# Designing a minibinder against PTS sugar transporter subunit IIA

The target is PTS sugar transporter subunit IIA from Tetragenococcus halophilus, and the binder is a helical minibinder of 74 residues. Every structure and outcome here comes from a prediction model, and none has been measured in an experiment.

Target sequence: MFKSITRKELNDNKTKNTTIPLYPLAKGKLKDIEEVDDSVYSNKTLGDGFAVTPFEGNVYSPVDGKIVSLFPTKHAIGIQDENKIEYLIHIGIDTIDLNGHGFHNTVKLNQNVKAGDLLTEIDLNYILTKKKTTDILFITLSPNLIESLDLIDDKKVGLNELIGKIILK

Starting design: QKSSEAEAKKVLEKIKEYLKKSKELQEKGDEEEDLKLFKELLKAFRKYPDAVIEHAAEVLGEVPAKLIIGVLNN

This is the structural model for those sequences.
Amino acid sequence: MFKSITRKELNDNKTKNTTIPLYPLAKGKLKDIEEVDDSVYSNKTLGDGFAVTPFEGNVYSPVDGKIVSLFPTKHAIGIQDENKIEYLIHIGIDTIDLNGHGFHNTVKLNQNVKAGDLLTEIDLNYILTKKKTTDILFITLSPNLIESLDLIDDKKVGLNELIGKIILK
Amino acid sequence: QKSSEAEAKKVLEKIKEYLKKSKELQEKGDEEEDLKLFKELLKAFRKYPDAVIEHAAEVLGEVPAKLIIGVLNN
Repeated sequence: MFKSITRKELNDNKTKNTTIPLYPLAKGKLKDIEEVDDSVYSNKTLGDGFAVTPFEGNVYSPVDGKIVSLFPTKHAIGIQDENKIEYLIHIGIDTIDLNGHGFHNTVKLNQNVKAGDLLTEIDLNYILTKKKTTDILFITLSPNLIESLDLIDDKKVGLNELIGKIILK
Repeated sequence: QKSSEAEAKKVLEKIKEYLKKSKELQEKGDEEEDLKLFKELLKAFRKYPDAVIEHAAEVLGEVPAKLIIGVLNN
């Protein structure tokens, strides 16, 4: 089944359900979550989502919300929005083993963020030198609240543009 | 089976304990101790079979548990 929509369809709000606009995690190549090389994520065991293979090390929030989780390994960030949906931003695969090296968080626990705000700066060269992948994952952790997650069909994404939407139940 | 469920509950208790302590340590700015405790959790997490971890994620379904399991997975 198609999981992509056009930018025209993205802006066409004919449903009565609440929708949450999604903005880019980073400049890069947008991937469906099924394309991620880790079965826990690609099988949607934790929930629906997407990934970006970044061109640059700046990572931004796709949503408005509050920082509810930070970790000393700095490879992951938890965000909760006003609808009580929680999101996991997971940077790279196997990057937990870097013990925080290469990650420079710019946010604090309980900080409010808006879509497009910088969350962290990552050293892509360092990560690649350690033979880790750099895909940045965005996972919705509240499947009981979410009807669908729809992404645009274009694979190359910049900044300050809609890349998808979440439709709430 | 009973063994898998009992182990899943142990995983979740370890996660809850870490989260409580980690929030306190983050407020104090004690990154070194937080990293030490996080690595202890990670070591313990990696000793459980995948089936136990998947059961913990499915059965208890709480968002904080899913978040931590996702974070600890890789």

The starting design meets the target mainly through helices 2 and 4. On helix 2, binder D34, L35 and F38 gather around target P72, with F38 also reaching target F71, T73 and I96. Binder L42 leans on I96 too, while binder E31 and R46 form salt bridges with target K74 and D97. From helix 1, binder Q26 hydrogen bonds to the backbone of target L70.

On helix 4, binder L67, I68 and V71 surround target F71, and binder V63 lies against target E86 and L141. Binder N73 and N74 hydrogen bond to target D38, and the backbone of N74, the last residue, pairs with that of target D94, T95 and I96.

Each variant is made from the running best, initially this design, and compared with it. All changes are to the binder.

## Q26G

With Q26G in helix 1, predicted affinity is lower. Glutamine rests against target L70 and hydrogen bonds to its backbone, whereas glycine keeps no lasting contact. Other contacts shift too: binder F38 leaves target I96, and binder L67 meets target S69. Glycine both removes the side chain and tends to destabilize a helix, and either could explain the loss. The starting design remains the running best.

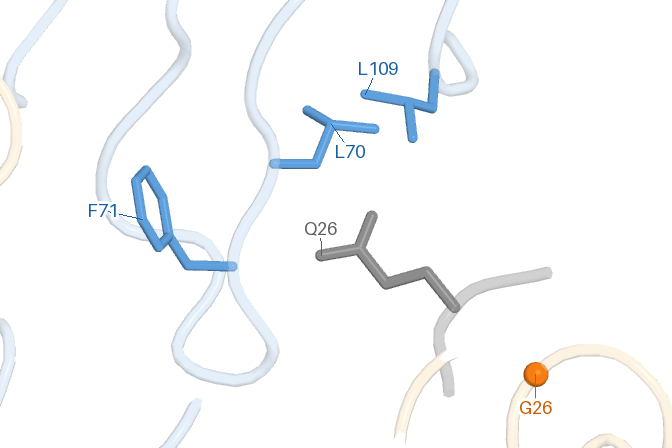
Q26G beside target L70, F71 and L109, with the old side chain in gray, the new in orange and the target's residues in blue. Only one of the repeated predictions is pictured each time, with dashes for its possible hydrogen bonds; a bond that most other predictions lack is treated as absent in the text.

## F38Q/L67I

Pairing F38Q in helix 2 with L67I in helix 4 gives a variant far inferior by the score. The model cannot place this binder with confidence, so there are no new contacts to read. Both original side chains touch target F71, with F38 also covering target P72, T73 and I96, and L67 covering target L88 and L141. A polar amide and a β-branched side chain may together disrupt this largely nonpolar surface, but their effects cannot be separated. Neither is kept.

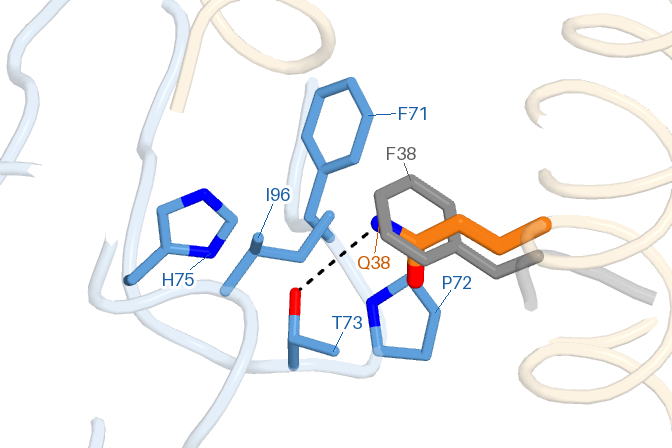
F38Q, shown with target F71, P72, T73, H75 and I96.

## I68H

I68H, in helix 4, makes predicted affinity much higher. Histidine lies against target F71, as isoleucine does, and the new contacts appear nearby. Binder K66 now hydrogen bonds to the backbone of target T45 and touches P143, and binder I69 meets target L46. Meanwhile binder L67 lets go of target F71, and binder N73 of target D38 and V40.

A plausible reading is that a flat ring beside F71 lets helix 4 settle differently and engage the target's T45 and L46 loop. This variant becomes the running best.

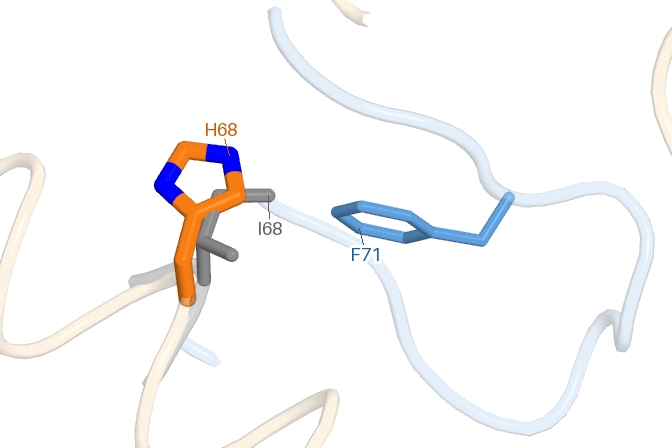
I68H next to target F71.

## V63A/N74S

The variant with V63A in helix 4 and N74S at the C terminus is superior by the score. In the running best, V63 contacts target E86, L141 and S142, while alanine only grazes E86 and L141. At the terminus, N74 rests against target Y41 and H90. Serine instead hydrogen bonds to H90 and preserves the backbone pairing with target D94, T95 and I96. Binder F38 loses touch with target F71.

A short hydroxyl side chain may suit the space beside H90, and alanine favors a helix, but neither change is tested alone. Both are carried forward, making I68H/V63A/N74S the running best.

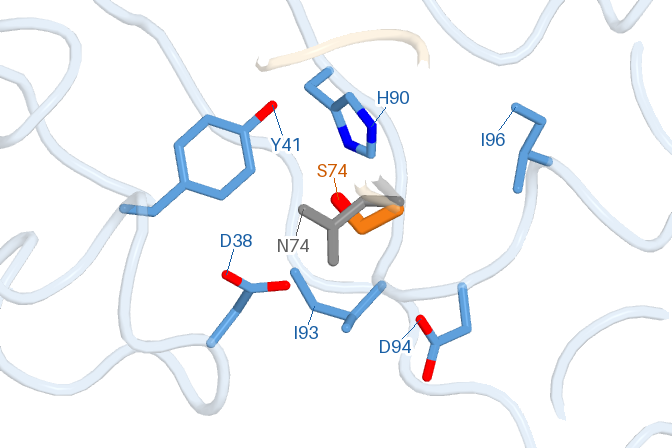
N74S among target Y41, H90, D94 and I96.

## K14F/D50E

K14F in helix 1 and D50E in helix 3 leave predicted affinity about the same. Neither position holds a persistent contact with the target before or after, which probably explains why even an aromatic ring in place of a charge passes unnoticed. Binder Q26 stops resting against target L70, without evident cost. The pair is not kept.

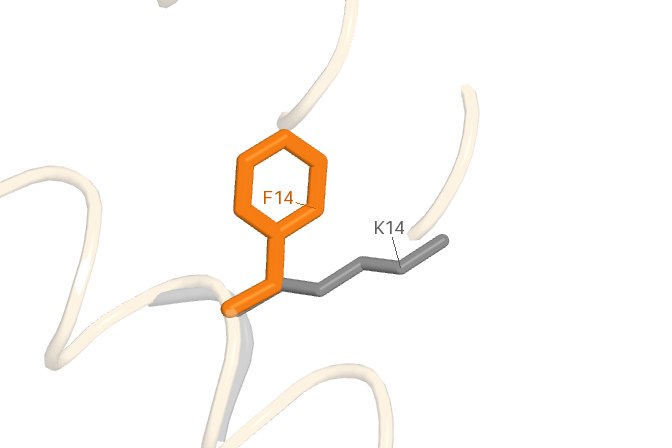
K14F, with no target residue near enough to be drawn.

## K66Q

Predicted affinity is lower with K66Q in helix 4. Lysine stretches along target L46, L141 and P143 and hydrogen bonds to the backbone of T45. Glutamine retains only the L46 contact. The likely issue is reach, since lysine offers a long nonpolar stem and an amino group at its tip that can donate to a backbone carbonyl. K66 stays.

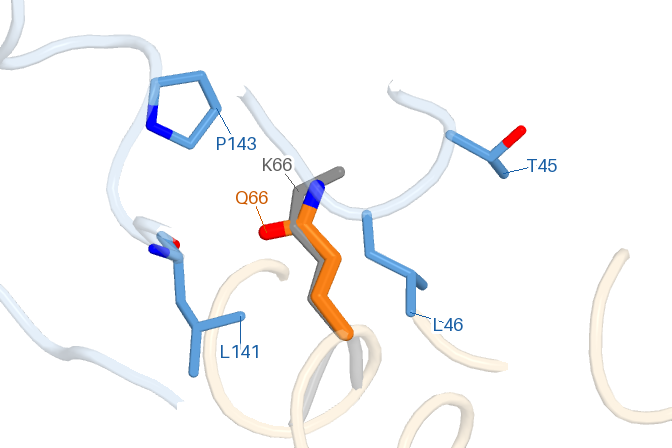
K66Q with target T45, L46, L141 and P143.

## D34E

By the score, D34E in helix 2 is level with the running best. Either acid rests against target P72, so the extra methylene seems to add little. Elsewhere, binder N73 regains target D38 and V40, and binder Q26 loosens against target L70. The change is not adopted.

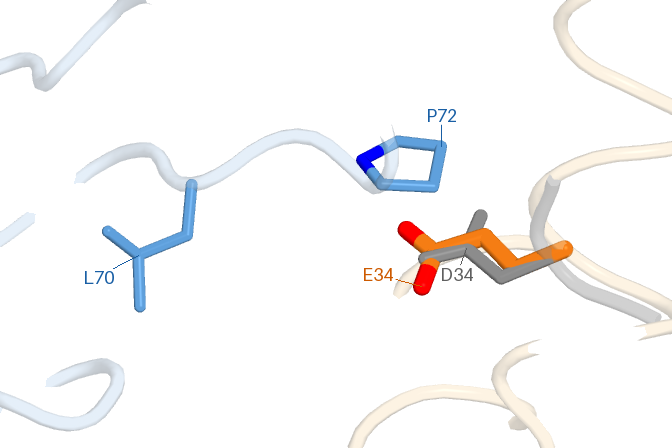
D34E near target L70 and P72.

## L72V

The helix 4 change L72V is inferior by the score. Leucine and valine both only brush target I96, so the contacts do not explain the result. Valine is smaller and less favorable in a helix, and it may support the end of helix 4 less well. Leucine is retained.

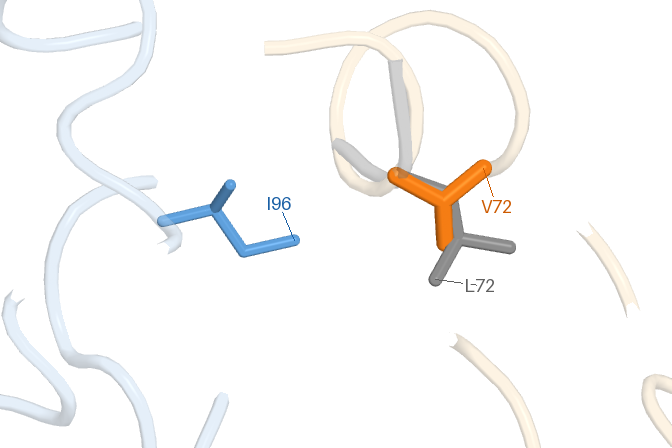
L72V beside target I96.

## E31R/K39R

Two arginines in helix 2, E31R/K39R, make no real difference to predicted affinity. At position 31, the salt bridge to target K74 gives way to like charges close together, though arginine also hydrogen bonds to the backbone of target P72 and N99. At position 39, lysine simply touches target N99, while arginine adds a hydrogen bond to it and a salt bridge with target D97. Gains and losses may cancel, or these polar contacts may be worth little in competition with water. The running best is unchanged.

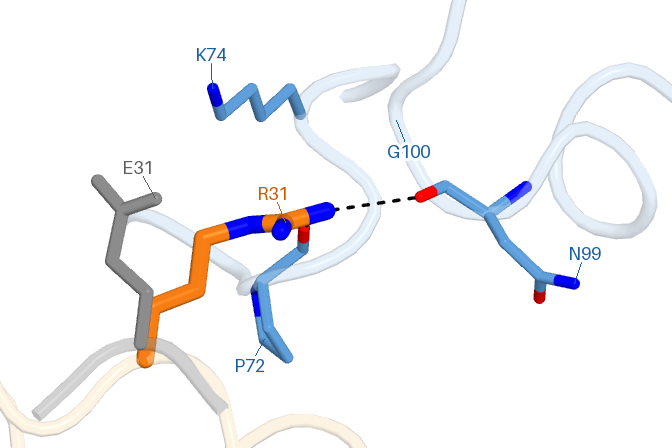
E31R with target P72, K74, N99 and G100.

## V71I

V71I, near the end of helix 4, gives lower predicted affinity. Valine sits against target F71 and A76, with a backbone hydrogen bond to H75. Isoleucine keeps all of this and extends to target L88, while binder Y18 and F38 come into contact with target F71. The added contacts bring no benefit, which suggests that valine already fills the space and an extra methylene crowds it. V71 stays.

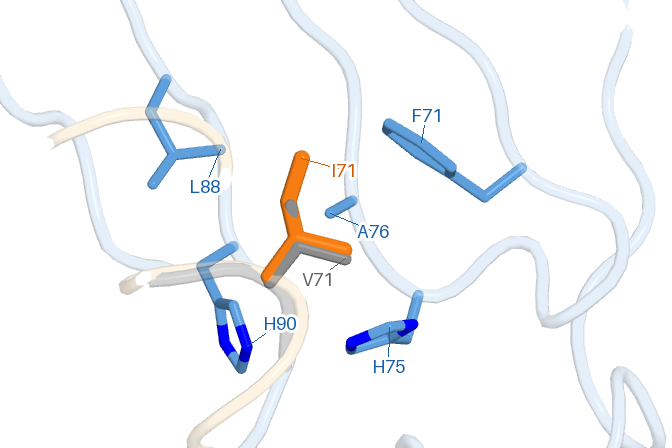
V71I among target F71, H75, A76, L88 and H90.

## E31D/F38M

The helix 2 pair E31D/F38M is neither superior nor inferior by the score. The shorter aspartate loses the salt bridge to target K74 and only skims P72. Methionine keeps phenylalanine's contacts with target P72 and T73 and trades I96 for F71. A flexible nonpolar side chain therefore appears able to stand in for the ring, at least in this pairing. Neither change is carried forward.

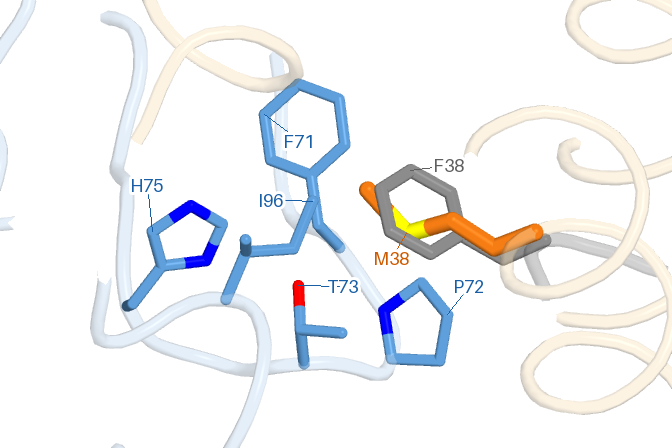
F38M with target F71, P72, T73, H75 and I96.

## E31M

With E31M alone in helix 2, predicted affinity holds steady. Methionine cannot form the salt bridge with target K74 and makes only a glancing contact with P72. Binder N73 again picks up target D38 and V40. With no second change to compensate, this suggests that the salt bridge contributes little. The running best keeps E31.

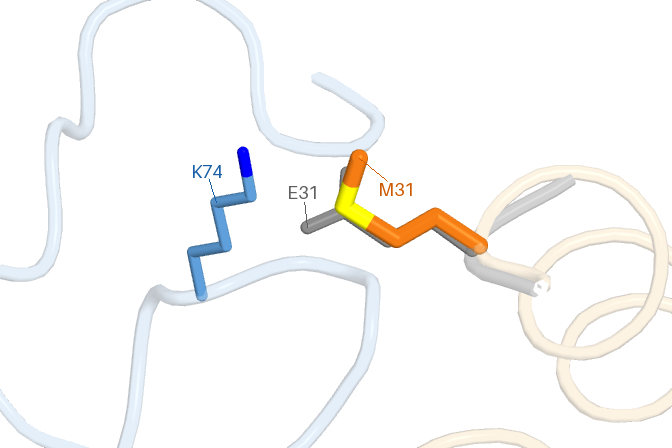
E31M next to target K74.

## Q26M/V71T

Combining Q26M in helix 1 with V71T in helix 4 yields a variant on a par with the running best by the score. Methionine still lies against target L70 but gives up the hydrogen bond. Threonine reproduces valine's contacts with target F71 and A76 and its backbone hydrogen bond to H75. Since threonine is close to valine in shape and isoleucine is larger, size may matter more at position 71 than a wholly nonpolar surface. The pair is set aside.

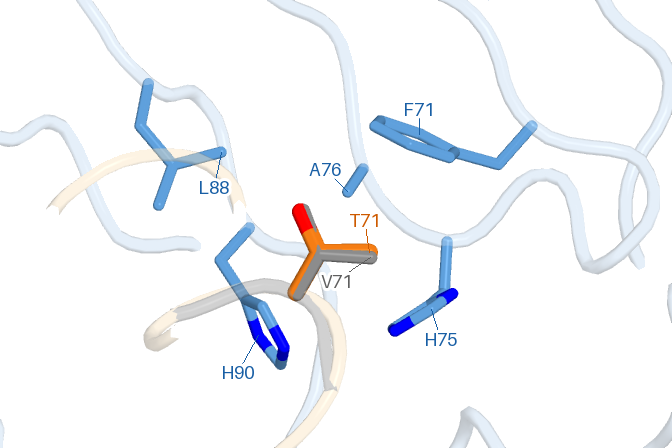
V71T among target F71, H75, A76, L88 and H90.

## E31N

Predicted affinity is essentially unchanged by E31N in helix 2. The neutral amide drops the salt bridge to target K74 and makes only slight contact with P72. This agrees with the other substitutions here and points to a permissive position at the rim of the interface. It is not kept.

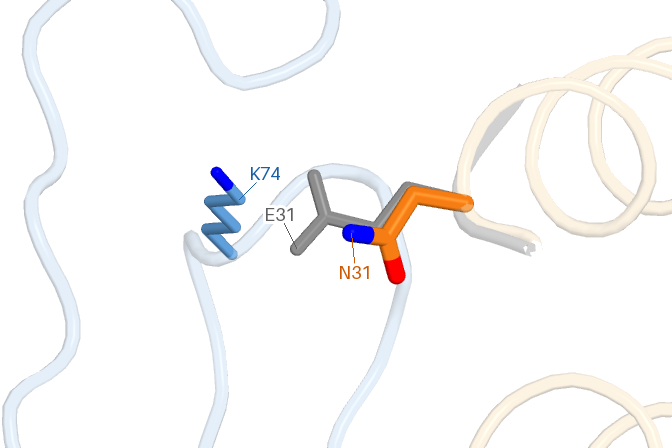
E31N next to target K74.

## L67Y

Under L67Y, in helix 4, predicted affinity is much lower. Leucine rests on target L88 and L141. Tyrosine keeps these, adds contacts with target S69, F71 and G78, and hydrogen bonds to S69 and the backbone of G78. The richer contacts do not explain the drop. One possibility is that a bulky ring with a polar tip fits poorly against these target strands and strains the seating of helix 4. L67 stays.

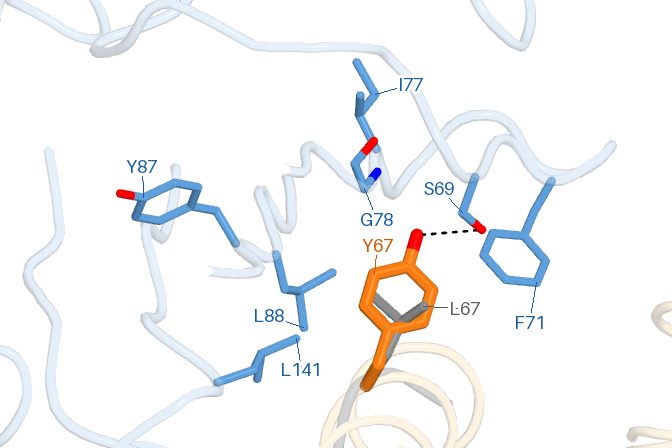
L67Y with target S69, F71, G78, L88 and L141.

## Q26K

Q26K in helix 1 ties with the running best by the score. Like glutamine, lysine lies along target L70 and hydrogen bonds to its backbone. Taken with the glycine and methionine variants, this suggests that position 26 needs a long, helix-friendly side chain more than a particular end group. Q26 is retained.

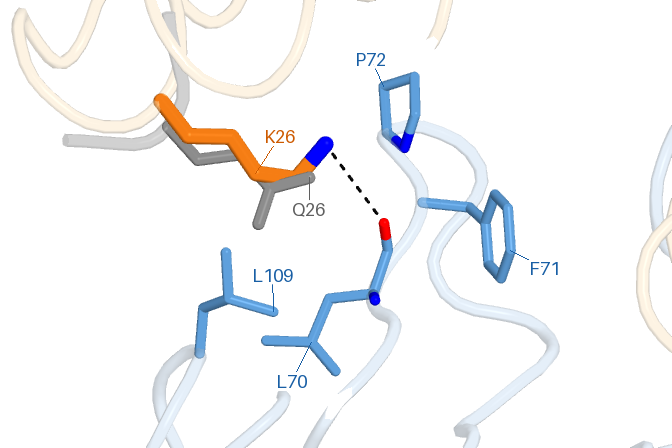
Q26K near target L70, F71, P72 and L109.

## N73S

Shortening the last residue of helix 4 with N73S leaves predicted affinity about where it is. In the running best, asparagine only just reaches target D38, V40 and D94, and serine grazes D94 alone. There seems little to lose, as the hydrogen bond from N73 to D38 also comes and goes among variants that score alike. The change is not adopted.

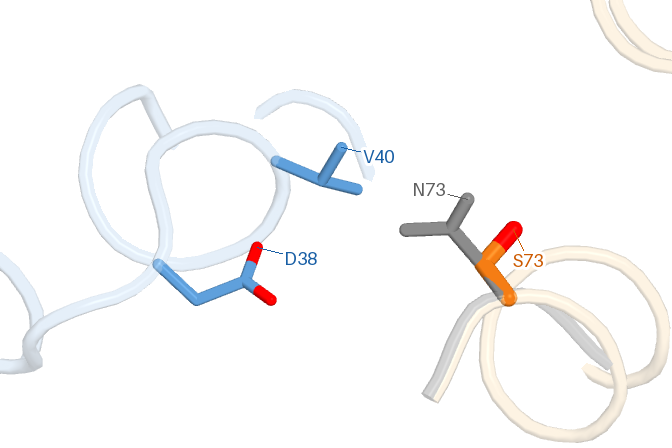
N73S beside target D38 and V40.

## L67H/L72I

L67H/L72I, both in helix 4, is inferior by the score. Histidine hydrogen bonds to target S69 and keeps L141 but loses L88. Isoleucine, like leucine, hardly meets target I96. Binder I69 also leaves target L46, and binder G70 loses a backbone hydrogen bond to target H90, hinting that the helix has shifted. Both positions have already fared poorly with single changes, so either could be responsible. Neither change is kept.

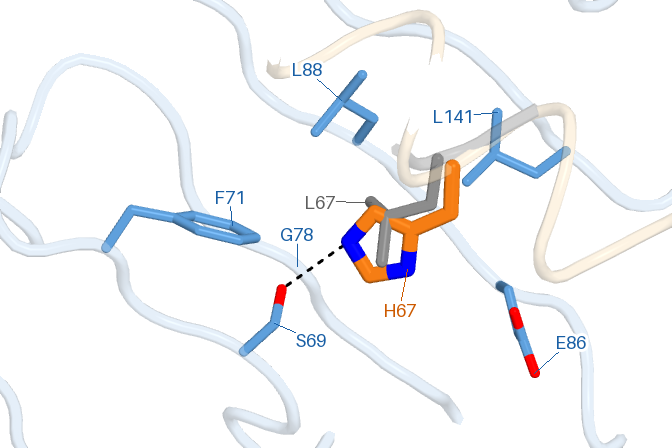
L67H with target S69, F71, G78, E86, L88 and L141.

## The overall best

The best design is V63A/I68H/N74S. It is far superior to the starting design by the score, and its interface is predicted with confidence.

Final design: QKSSEAEAKKVLEKIKEYLKKSKELQEKGDEEEDLKLFKELLKAFRKYPDAVIEHAAEVLGEAPAKLHIGVLNS

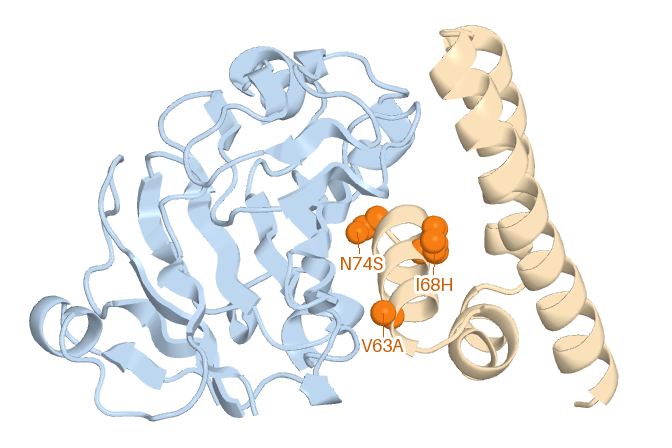
The final complex, with the target in pale blue, the binder in pale orange and the side chains that differ from the start as orange spheres.

## What this target wants from a binder

The predictions favor a closely fitted helix 4. Histidine at binder position 68, against target F71, gives the largest predicted gain. Around it they favor a long lysine at 66 reaching the backbone of target T45, leucine at 67 on target L88 and L141, a valine-sized residue at 71 against target F71 and A76, and leucine at 72. Binder I69 covers target L46, and the backbone of binder G70 bonds to target Y41 and H90, though neither is varied. Alanine at 63 and serine at 74 are favored as a pair, with the serine bonding to H90 and its backbone pairing with target D94, T95 and I96.

On the other helices, the predictions favor a sizeable nonpolar side chain at binder position 38 over target P72 and T73, and a long side chain at 26 beside target L70. Binder positions 31, 34 and 73 tolerate the substitutions tried, and rearranging the peripheral salt bridges brings no predicted gain.

The changes to avoid are glycine at 26, glutamine at 66, tyrosine at 67, isoleucine at 71 and valine at 72, along with the pairs F38Q/L67I and L67H/L72I. At positions 67 and 71, larger side chains make more contacts yet give lower predicted affinity, so fit appears to matter more than added contact.